# Side-chain swaps in a minibinder for an SMI1-KNR4 protein

The target was an SMI1-KNR4 cell-wall protein from Micromonosporaceae: MELTEFEALAEPFCREAAEQQARYGFNPIEGLTVTAAEIAAVERGMAVTLPDRYKAFLTRFGAGLFGFVELFPIVPVPGRYDDLRTVNDQEFPDRDFVVVAPVGTGDHWGFPVVAGRCQEQVWFHYHDVDDDELVAADFLEFLAEQGLKSCSDRALERRD

The starting design was a 91-residue minibinder: MTRRQLEEIVDRALAGAGEHTEEEKAELKPLLMIAMENYPLFGGSEEGVRNWFRRFLRRGGIKKVPAAERVFEQVLKDVNAKERRLRAEAQ

The predicted pose of the binder on its target:
């Protein structure tokens, strides 16, 4: 999926999130954006190359809460220990997999790593078995399916 | 379900939440509204929206988590009942 296609899919959700922020004083999009330099520093610290579409998302929309998915922050948030490097140092110190978001069951979504490079495909990683499942061809497709798919249905419901 | 109908469900659940002060109810209401406005977007997954609500509790700094979760479960029950009624009326 191209970034511009994803941006078009995300636009109704981003508009609704801004309205919810105005109405309730709480934003379901955290928008923890990062620079290319901040991403490169994390890549060096973790000794991996992150996928291009994941990095494109992080600079454009940011980490944290986004739709139905909670992405680990790239830069540590004060008082929190859920940034990408901290989580992966605990879960995958050998760097054969990089987890980017919790499913909520102890399992994670993430990328397999081959020769220090994160693959483009997003996988469901089970915490208690060695039996990962392919979820999406790339990060933007994953986020459209898991983070955004229901935004259109919510918008239709509100019209009724 | 309209936003007004959802708000009535949420307000009713908060009115019965004896473990919370009025200030705590005011903090909790936005989180309940946002979670439940997005509930149909989880494809009706109760576990999915419950997990998202817990993330909101964490981000909002809510201290009485089990009590807040009980309020959430009452809201979820009432939303499901209302949606079933609305679907039946549309047939």
């Amino acid at each position: 999926m191209e970034l511009t296609e994803f941006e078009a899919l995300a636009e109704p959700f981003c508009r609704e999130a801004a309205e919810q922020q105005a109405r309730y004083g709480f934003n379901p999009i955290e928008g923890l954006t990062v620079t290319a330099a901040e991403i490169a520093a994390v890549e060096r610290g973790m000794a991996v190359t992150l996928p291009d579409r994941y990095k494109a998302f992080l600079t454009r929309f940011g980490a944290g809460l986004f739709g139905f998915v909670e992405l680990f922050p790239i830069v540590p948030v004060p008082g929190r220990y859920d940034d990408l490097r901290t989580v992966n140092d605990q879960e995958f110190p050998d760097r054969d997999f990089v987890v980017v978001a919790p499913v909520g069951t102890g399992d994670h979504w993430g990328f397999p790593v081959v020769a220090g490079r994160c693959q483009e495909q997003v996988w469901f990683h089970y915490h208690d078995v060695d039996d990962d499942e392919l979820v999406a061809a790339d990060f933007l497709e994953f986020l459209a399916e898991q983070g955004l798919k229901s935004c259109s249905d919510r918008a239709l419901e509100r019209r009724d | 379900m309209t936003r007004r109908q959802l708000e009535e469900i949420v307000d009713r659940a908060l009115a019965g939440a004896g473990e919370h002060t009025e200030e705590e109810k005011a903090e909790l209401k936005p989180l309940l509204m946002i979670a439940m406005e997005n509930y149909p977007l989880f494809g009706g997954s109760e576990e999915g929206v419950r997990n998202w609500f817990r993330r909101f509790l964490r981000r909002g700094g809510i201290k009485k988590v089990p009590a807040a979760e009980r309020v959430f479960e009452q809201v979820l029950k009432d939303v499901n009942a209302k949606e079933r009624r609305l679907r039946a009326e549309a047939q």

The site on the target combined a helical stretch, including Phe13, Glu16, Gln20 and Tyr24, with several loops. These offered hydrophobic side chains (Phe26, Pro28, Leu65, Phe68), acidic ones (Glu30, Glu70) and a charge-rich tail from Lys149 onward.

All structures here were computer models, and the effects on binding were predicted from them, not measured. Each trial altered the working design, meaning the best binder up to that point.

## Trial 1: Arg55

The first swap put serine in place of Arg55, on the binder's third helix. The arginine had no reliable contacts, since the starting design could not be placed on the target with confidence.

Predicted affinity rose sharply, and the serine was kept. It only grazed the target's Leu65 and Glu70, so the benefit probably came from removing a long side chain that obstructed docking.

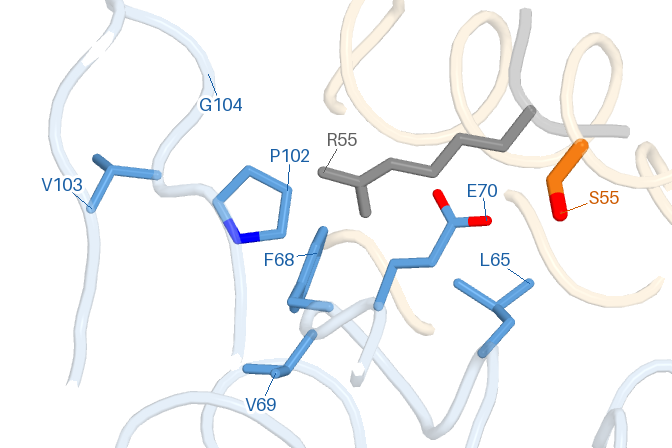
Serine (orange) in place of Arg55 (gray), with target residues including Leu65, Phe68 and Glu70 (blue). Only one of the repeated predictions is pictured each time, with dashes for its possible hydrogen bonds; the text follows the consensus of the predictions, so the two can differ.

## Trial 2: Glu37

Glutamine went in place of Glu37, on the second helix. The glutamate had hydrogen-bonded to the target's Gln20 and Tyr24 and rested against Tyr24, close to the like-charged Glu16.

The variant was far less likely to bind, by the model, and was dropped. It had no dependable docked position. Glutamine has nearly the same shape, which suggests that the carboxylate, a strong hydrogen-bond acceptor, mattered despite the nearby acid.

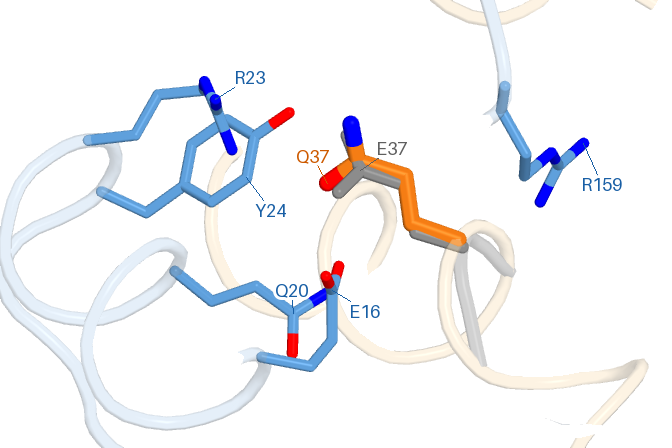
Glutamine in place of Glu37, overlaid on the earlier pose near the target's Glu16, Gln20 and Tyr24.

## Trial 3: Gly60

Lysine was tried in place of Gly60, a third-helix residue with no consistent target contact.

This design came out ahead in the prediction and became the working design. The lysine lay against the target's Phe26. Its hydrocarbon stem may have covered the ring, and lysine also suits a helix better than glycine does.

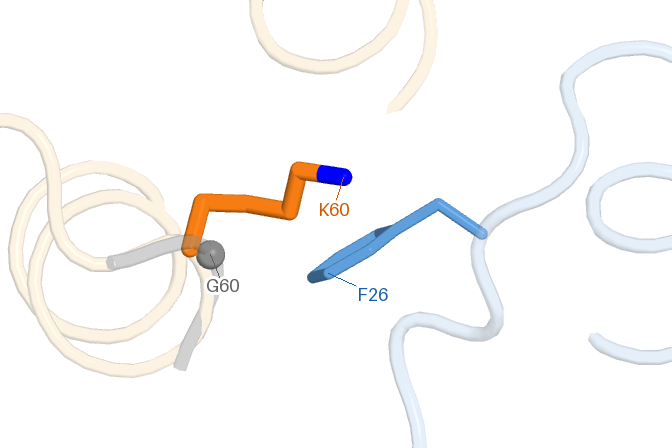
Lysine in place of Gly60, beside the target's Phe26.

## Trial 4: Ser55

Next came glycine in place of Ser55, which had lightly touched the target's Leu65 and Glu70.

The swap was expected to hurt, so serine stayed. Glycine brushed only Leu65, although the binder's Phe42 gained contact with the target's Gly67. Glycine's flexibility may have loosened the helix.

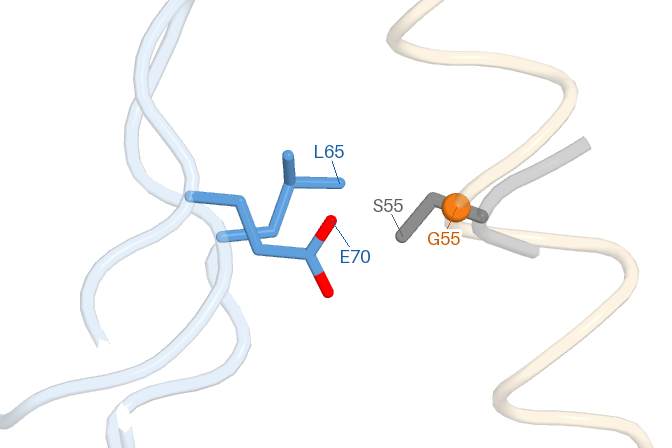
Glycine in place of Ser55, near the target's Leu65 and Glu70.

## Trial 5: Pro40 and Gly48

This trial put leucine in place of Pro40, on the second helix, and aspartate in place of Gly48, on the third. The old residues had just reached the target's Arg154 and Phe68, respectively.

The result was expected to be a stronger binder, and both swaps were carried forward. Asp48 formed a salt bridge with the target's Lys149, while Leu40 skimmed its Ala155. The binder also shifted, bringing its Leu41 onto the target's Glu16 and Leu156 and its Phe42 onto Phe13, while its Trp52 and Arg59 lost some contacts. Charge pairing or steadier helices could explain the gain, but neither swap was tested alone.

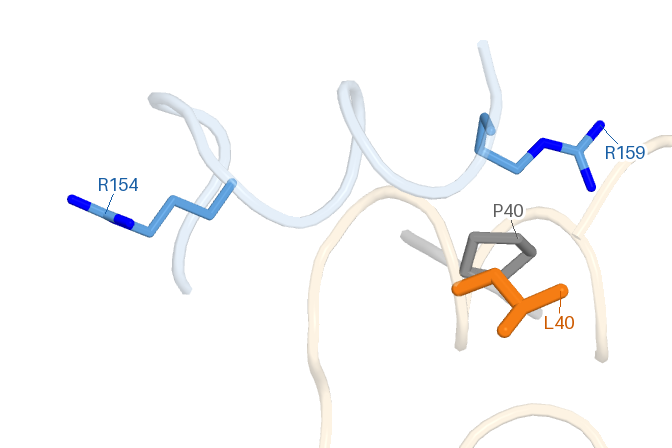
Leucine in place of Pro40, with the target's Arg154 and Arg159.

## Trial 6: Phe42

Isoleucine went in place of Phe42, a second-helix residue nestled against the target's Pro12, Phe13 and Glu16.

Predicted affinity fell, and phenylalanine remained. Isoleucine met the target's Phe13, Phe68 and Cys151, while the binder's Leu41, Asp48 and Val49 each lost packing. A side chain that branches next to the backbone may have fitted poorly here.

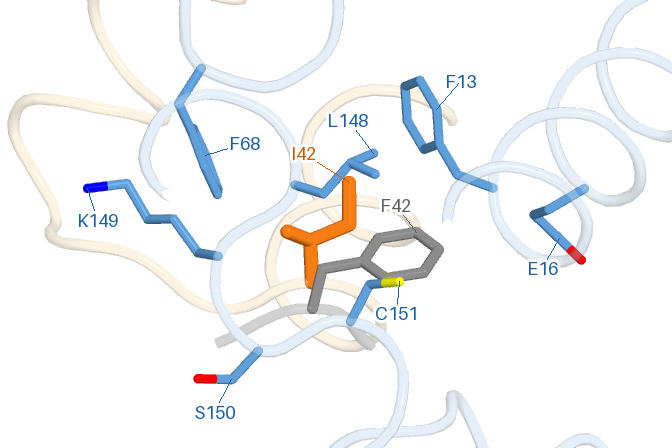
Isoleucine in place of Phe42, among the target's Phe13, Phe68 and Cys151.

## Trial 7: Met1 and Arg3

Glutamate in place of Met1 was paired with tyrosine in place of Arg3. The terminal methionine had no steady partner; the first-helix arginine leaned on the target's Arg23 and was near Arg159, both also positive.

The pair came out behind in the prediction and was discarded. Tyr3 still touched Arg23, and Glu1 found no partner. Lost packing at the binder's Leu41, Asp48 and Val49 may have outweighed the relief from repulsion and new backbone hydrogen bonds to the target's tail. Neither swap could be singled out.

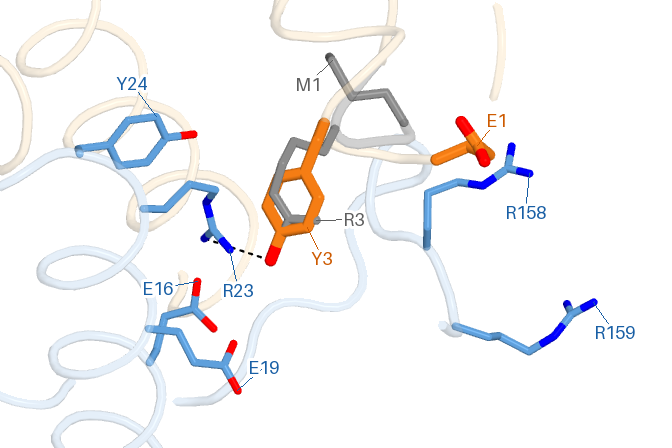
Glutamate in place of Met1 and tyrosine in place of Arg3, with the target's Arg23, Tyr24 and Arg159.

## Trial 8: Glu37 and Leu41

The second helix received isoleucine in place of Glu37 and tyrosine in place of Leu41. The glutamate had hydrogen-bonded to the target's Gln20 and Tyr24; the leucine had touched Glu16 and Leu156.

This variant was expected to be a much weaker binder and was set aside. Ile37 still met Tyr24, and Tyr41 lay against the target's Ala155 and Arg158. Isoleucine's inability to make those hydrogen bonds was a plausible cause, though the tyrosine may have contributed.

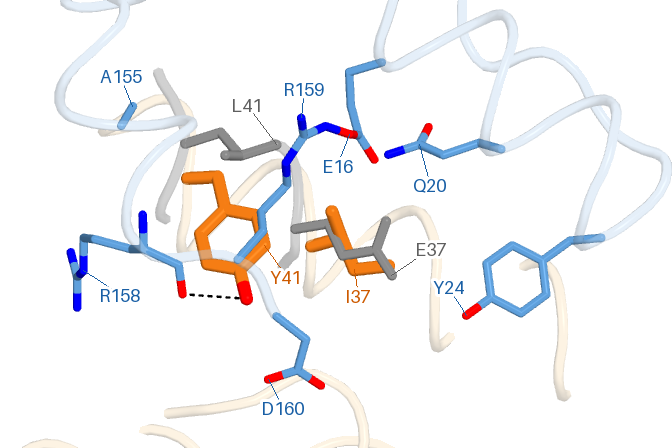
Isoleucine in place of Glu37 and tyrosine in place of Leu41, near the target's Gln20, Tyr24, Ala155 and Arg158.

## Trial 9: Ile34

Valine was tried in place of Ile34, which reached from the second helix to the target's Gln20, Tyr24, Phe26 and Pro28.

Predicted affinity hardly moved, and isoleucine stayed. Valine kept the same partners, although the binder's Arg59 left Phe26. The patch apparently tolerated a slightly smaller hydrophobic residue.

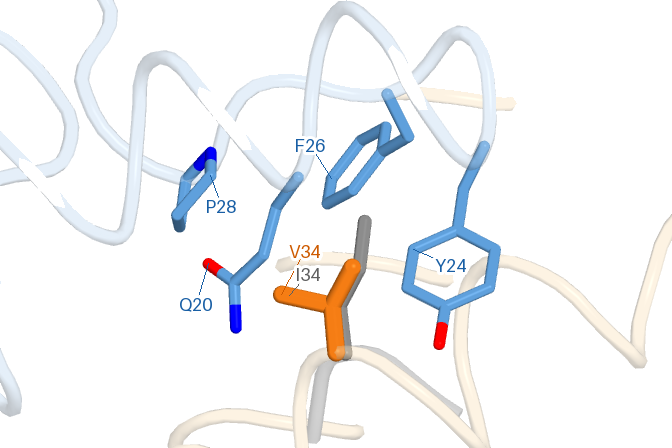
Valine in place of Ile34, with the target's Gln20, Tyr24, Phe26 and Pro28.

## Trial 10: Glu83

On the fourth helix, methionine went in place of Glu83, which had no lasting target contact.

By the model, the variant was about as likely to bind, and it was not adopted. Met83 and the binder's Leu40 both engaged the target's Ala155, but the binder's Arg59 lost a salt bridge to Asp82. These changes may have cancelled out.

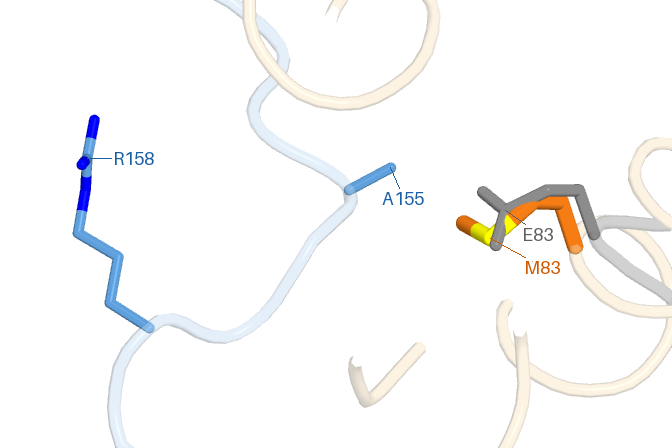
Methionine in place of Glu83, near the target's Ala155 and Arg158.

## Trial 11: Glu37

This swap put phenylalanine in place of Glu37, the hydrogen-bond partner of the target's Gln20 and Tyr24.

Predicted affinity fell steeply, so glutamate was retained. The ring rested on the target's Glu16, and both hydrogen bonds vanished, as did one from the binder's Asn51 to the target's Val103 backbone. Hydrophobic bulk seemed a poor substitute for these polar contacts.

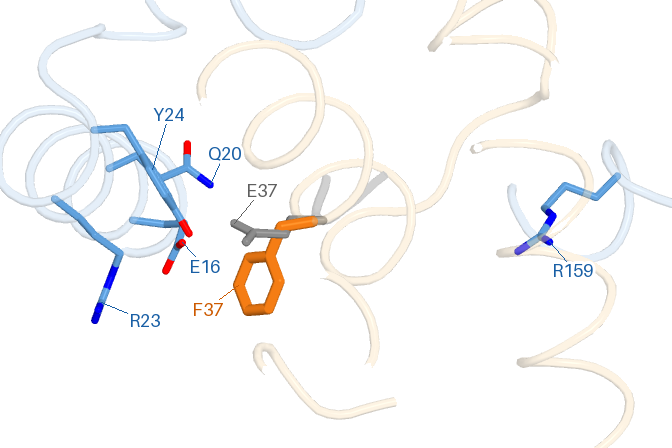
Phenylalanine in place of Glu37, with the target's Glu16, Gln20 and Tyr24.

## Trial 12: Arg3 and Glu83

Glutamine in place of Arg3 came with asparagine in place of Glu83. The arginine had sat by the target's Arg23 and Arg159, while the glutamate lacked a regular partner.

The prediction came out about level, leaving the working design unchanged. Gln3 hydrogen-bonded to the target's Tyr24, and Asn83 touched its Arg154. Such polar contacts may have done little more than replace contacts with water.

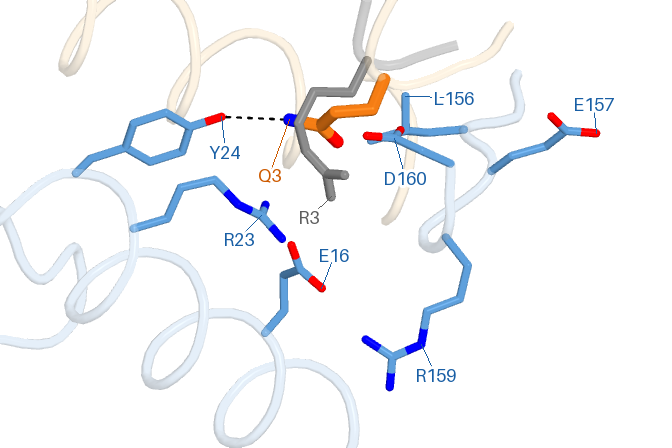
Glutamine in place of Arg3, near the target's Arg23, Tyr24 and Arg159.

## Trial 13: Trp52

Methionine went in place of Trp52, on the third helix. The tryptophan had contacted the target's Phe13, Pro28, Gly67 and Phe68 and hydrogen-bonded to the Gly67 backbone.

The swap was expected to help and joined the working design. Methionine touched only Gly67 and Phe68, and the binder's Val49 and Ser55 lost contacts too. The contacts did not explain the gain; perhaps the rigid ring had been crowded.

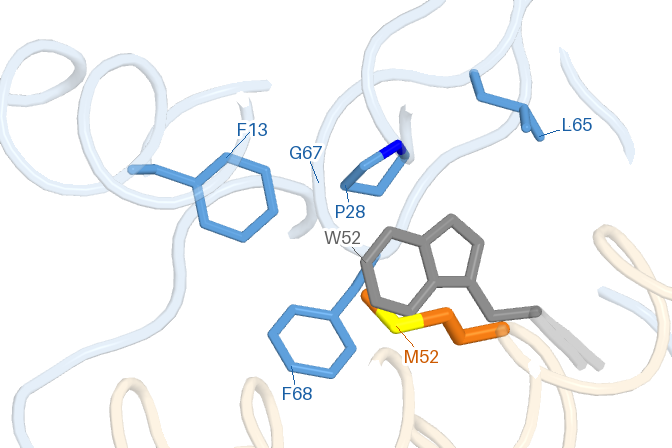
Methionine in place of Trp52, among the target's Phe13, Pro28, Gly67 and Phe68.

## Trial 14: Phe42

Histidine was tried in place of Phe42, which still lay against the target's Pro12, Phe13 and Glu16.

Predicted affinity held about steady, and the swap was not kept. Histidine retained the Phe13 contact and made a backbone hydrogen bond with the target's Ser150. Its flat ring probably stood in adequately for phenylalanine's.

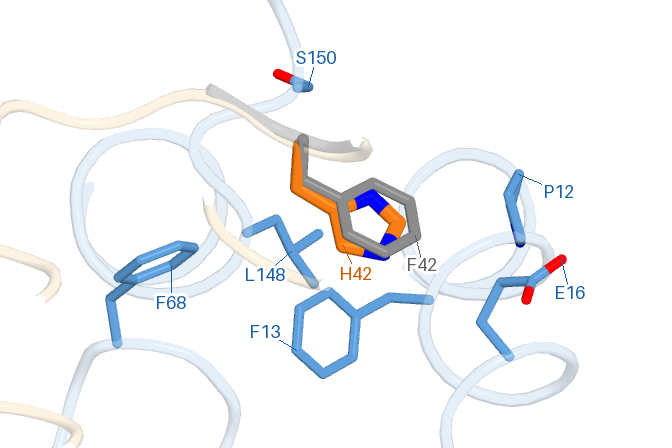
Histidine in place of Phe42, with the target's Phe13, Glu16 and Ser150.

## Trial 15: Met52

Next was alanine in place of Met52, the neighbor of the target's Gly67 and Phe68.

The variant was expected to bind about as strongly, so methionine stayed. Alanine still touched Phe68, now joined by the binder's Asn38 and Val49. This supported the idea that shedding tryptophan's bulk had mattered more than adding methionine.

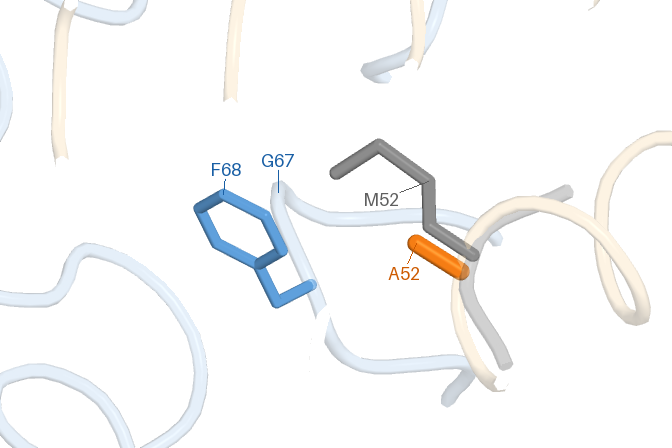
Alanine in place of Met52, beside the target's Gly67 and Phe68.

## Trial 16: Arg3

Methionine went in place of Arg3, which had rested against the target's like-charged Arg23.

The design came out neither ahead nor behind in the prediction, and arginine remained. Met3 met the target's Leu156 and Arg158 and made a backbone hydrogen bond with Glu157, while the binder's Glu37 gained a salt bridge to Arg158. This end of the target may be too flexible to reward extra contacts.

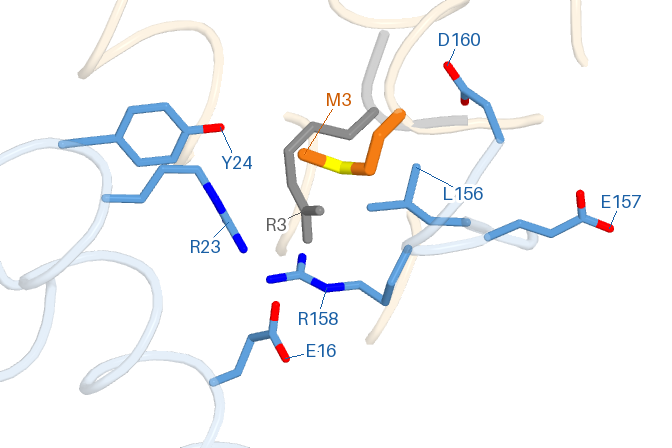
Methionine in place of Arg3, near the target's Arg23, Leu156, Glu157 and Arg158.

## Trial 17: Phe42

This swap put methionine in place of Phe42, whose partners were the target's Pro12, Phe13 and Glu16.

It was expected to make little difference and was not adopted. Methionine reached the target's Phe13, Phe68 and Leu148, its flexible chain probably supplying comparable hydrophobic packing.

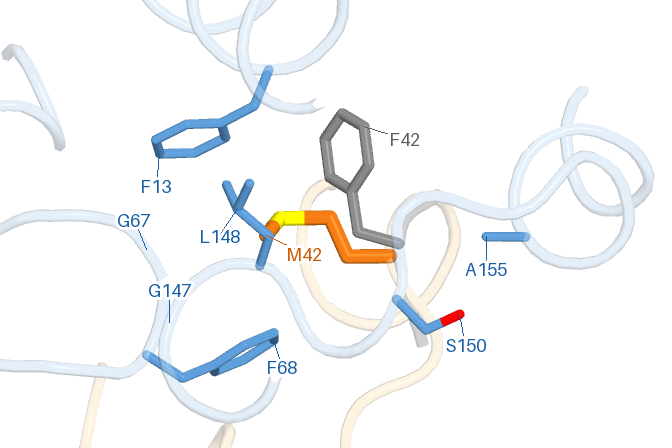
Methionine in place of Phe42, among the target's Phe13, Phe68 and Leu148.

## The final design

The best design was that of trial 13: MTRRQLEEIVDRALAGAGEHTEEEKAELKPLLMIAMENYLLFGGSEEDVRNMFRSFLRRKGIKKVPAAERVFEQVLKDVNAKERRLRAEAQ

It differed from the start by carrying Leu40, Asp48, Met52, Ser55 and Lys60. Its interface was modelled with confidence, and it was expected to be a far stronger binder.

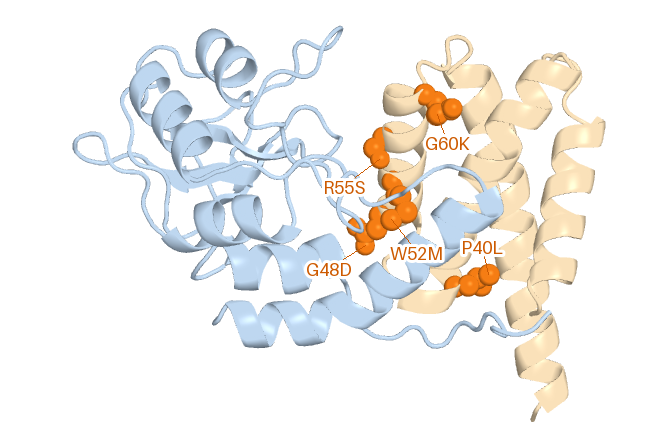
The final complex, with the target pale blue, the binder pale orange and the changed side chains as orange spheres.

## What this target wants

The predictions most clearly favored glutamate at binder position 37, hydrogen-bonded to the target's Gln20 and Tyr24, and a small serine at position 55. For packing, they favored isoleucine or valine at binder position 34, facing the target's Tyr24 to Pro28, and phenylalanine, histidine or methionine at 42, facing its Phe13. Binder position 52 did best with methionine or alanine against the target's Phe68, and 60 with lysine against its Phe26. The binder's Asp48, bridged to the target's Lys149, was favored in combination with leucine at 40. Positions 3 and 83 offered no predicted gain.

By the model, a binder should avoid arginine or glycine at 55, glycine at 60, tryptophan at 52 and isoleucine at 42. It should also keep the carboxylate at 37, where even glutamine carried a large predicted cost.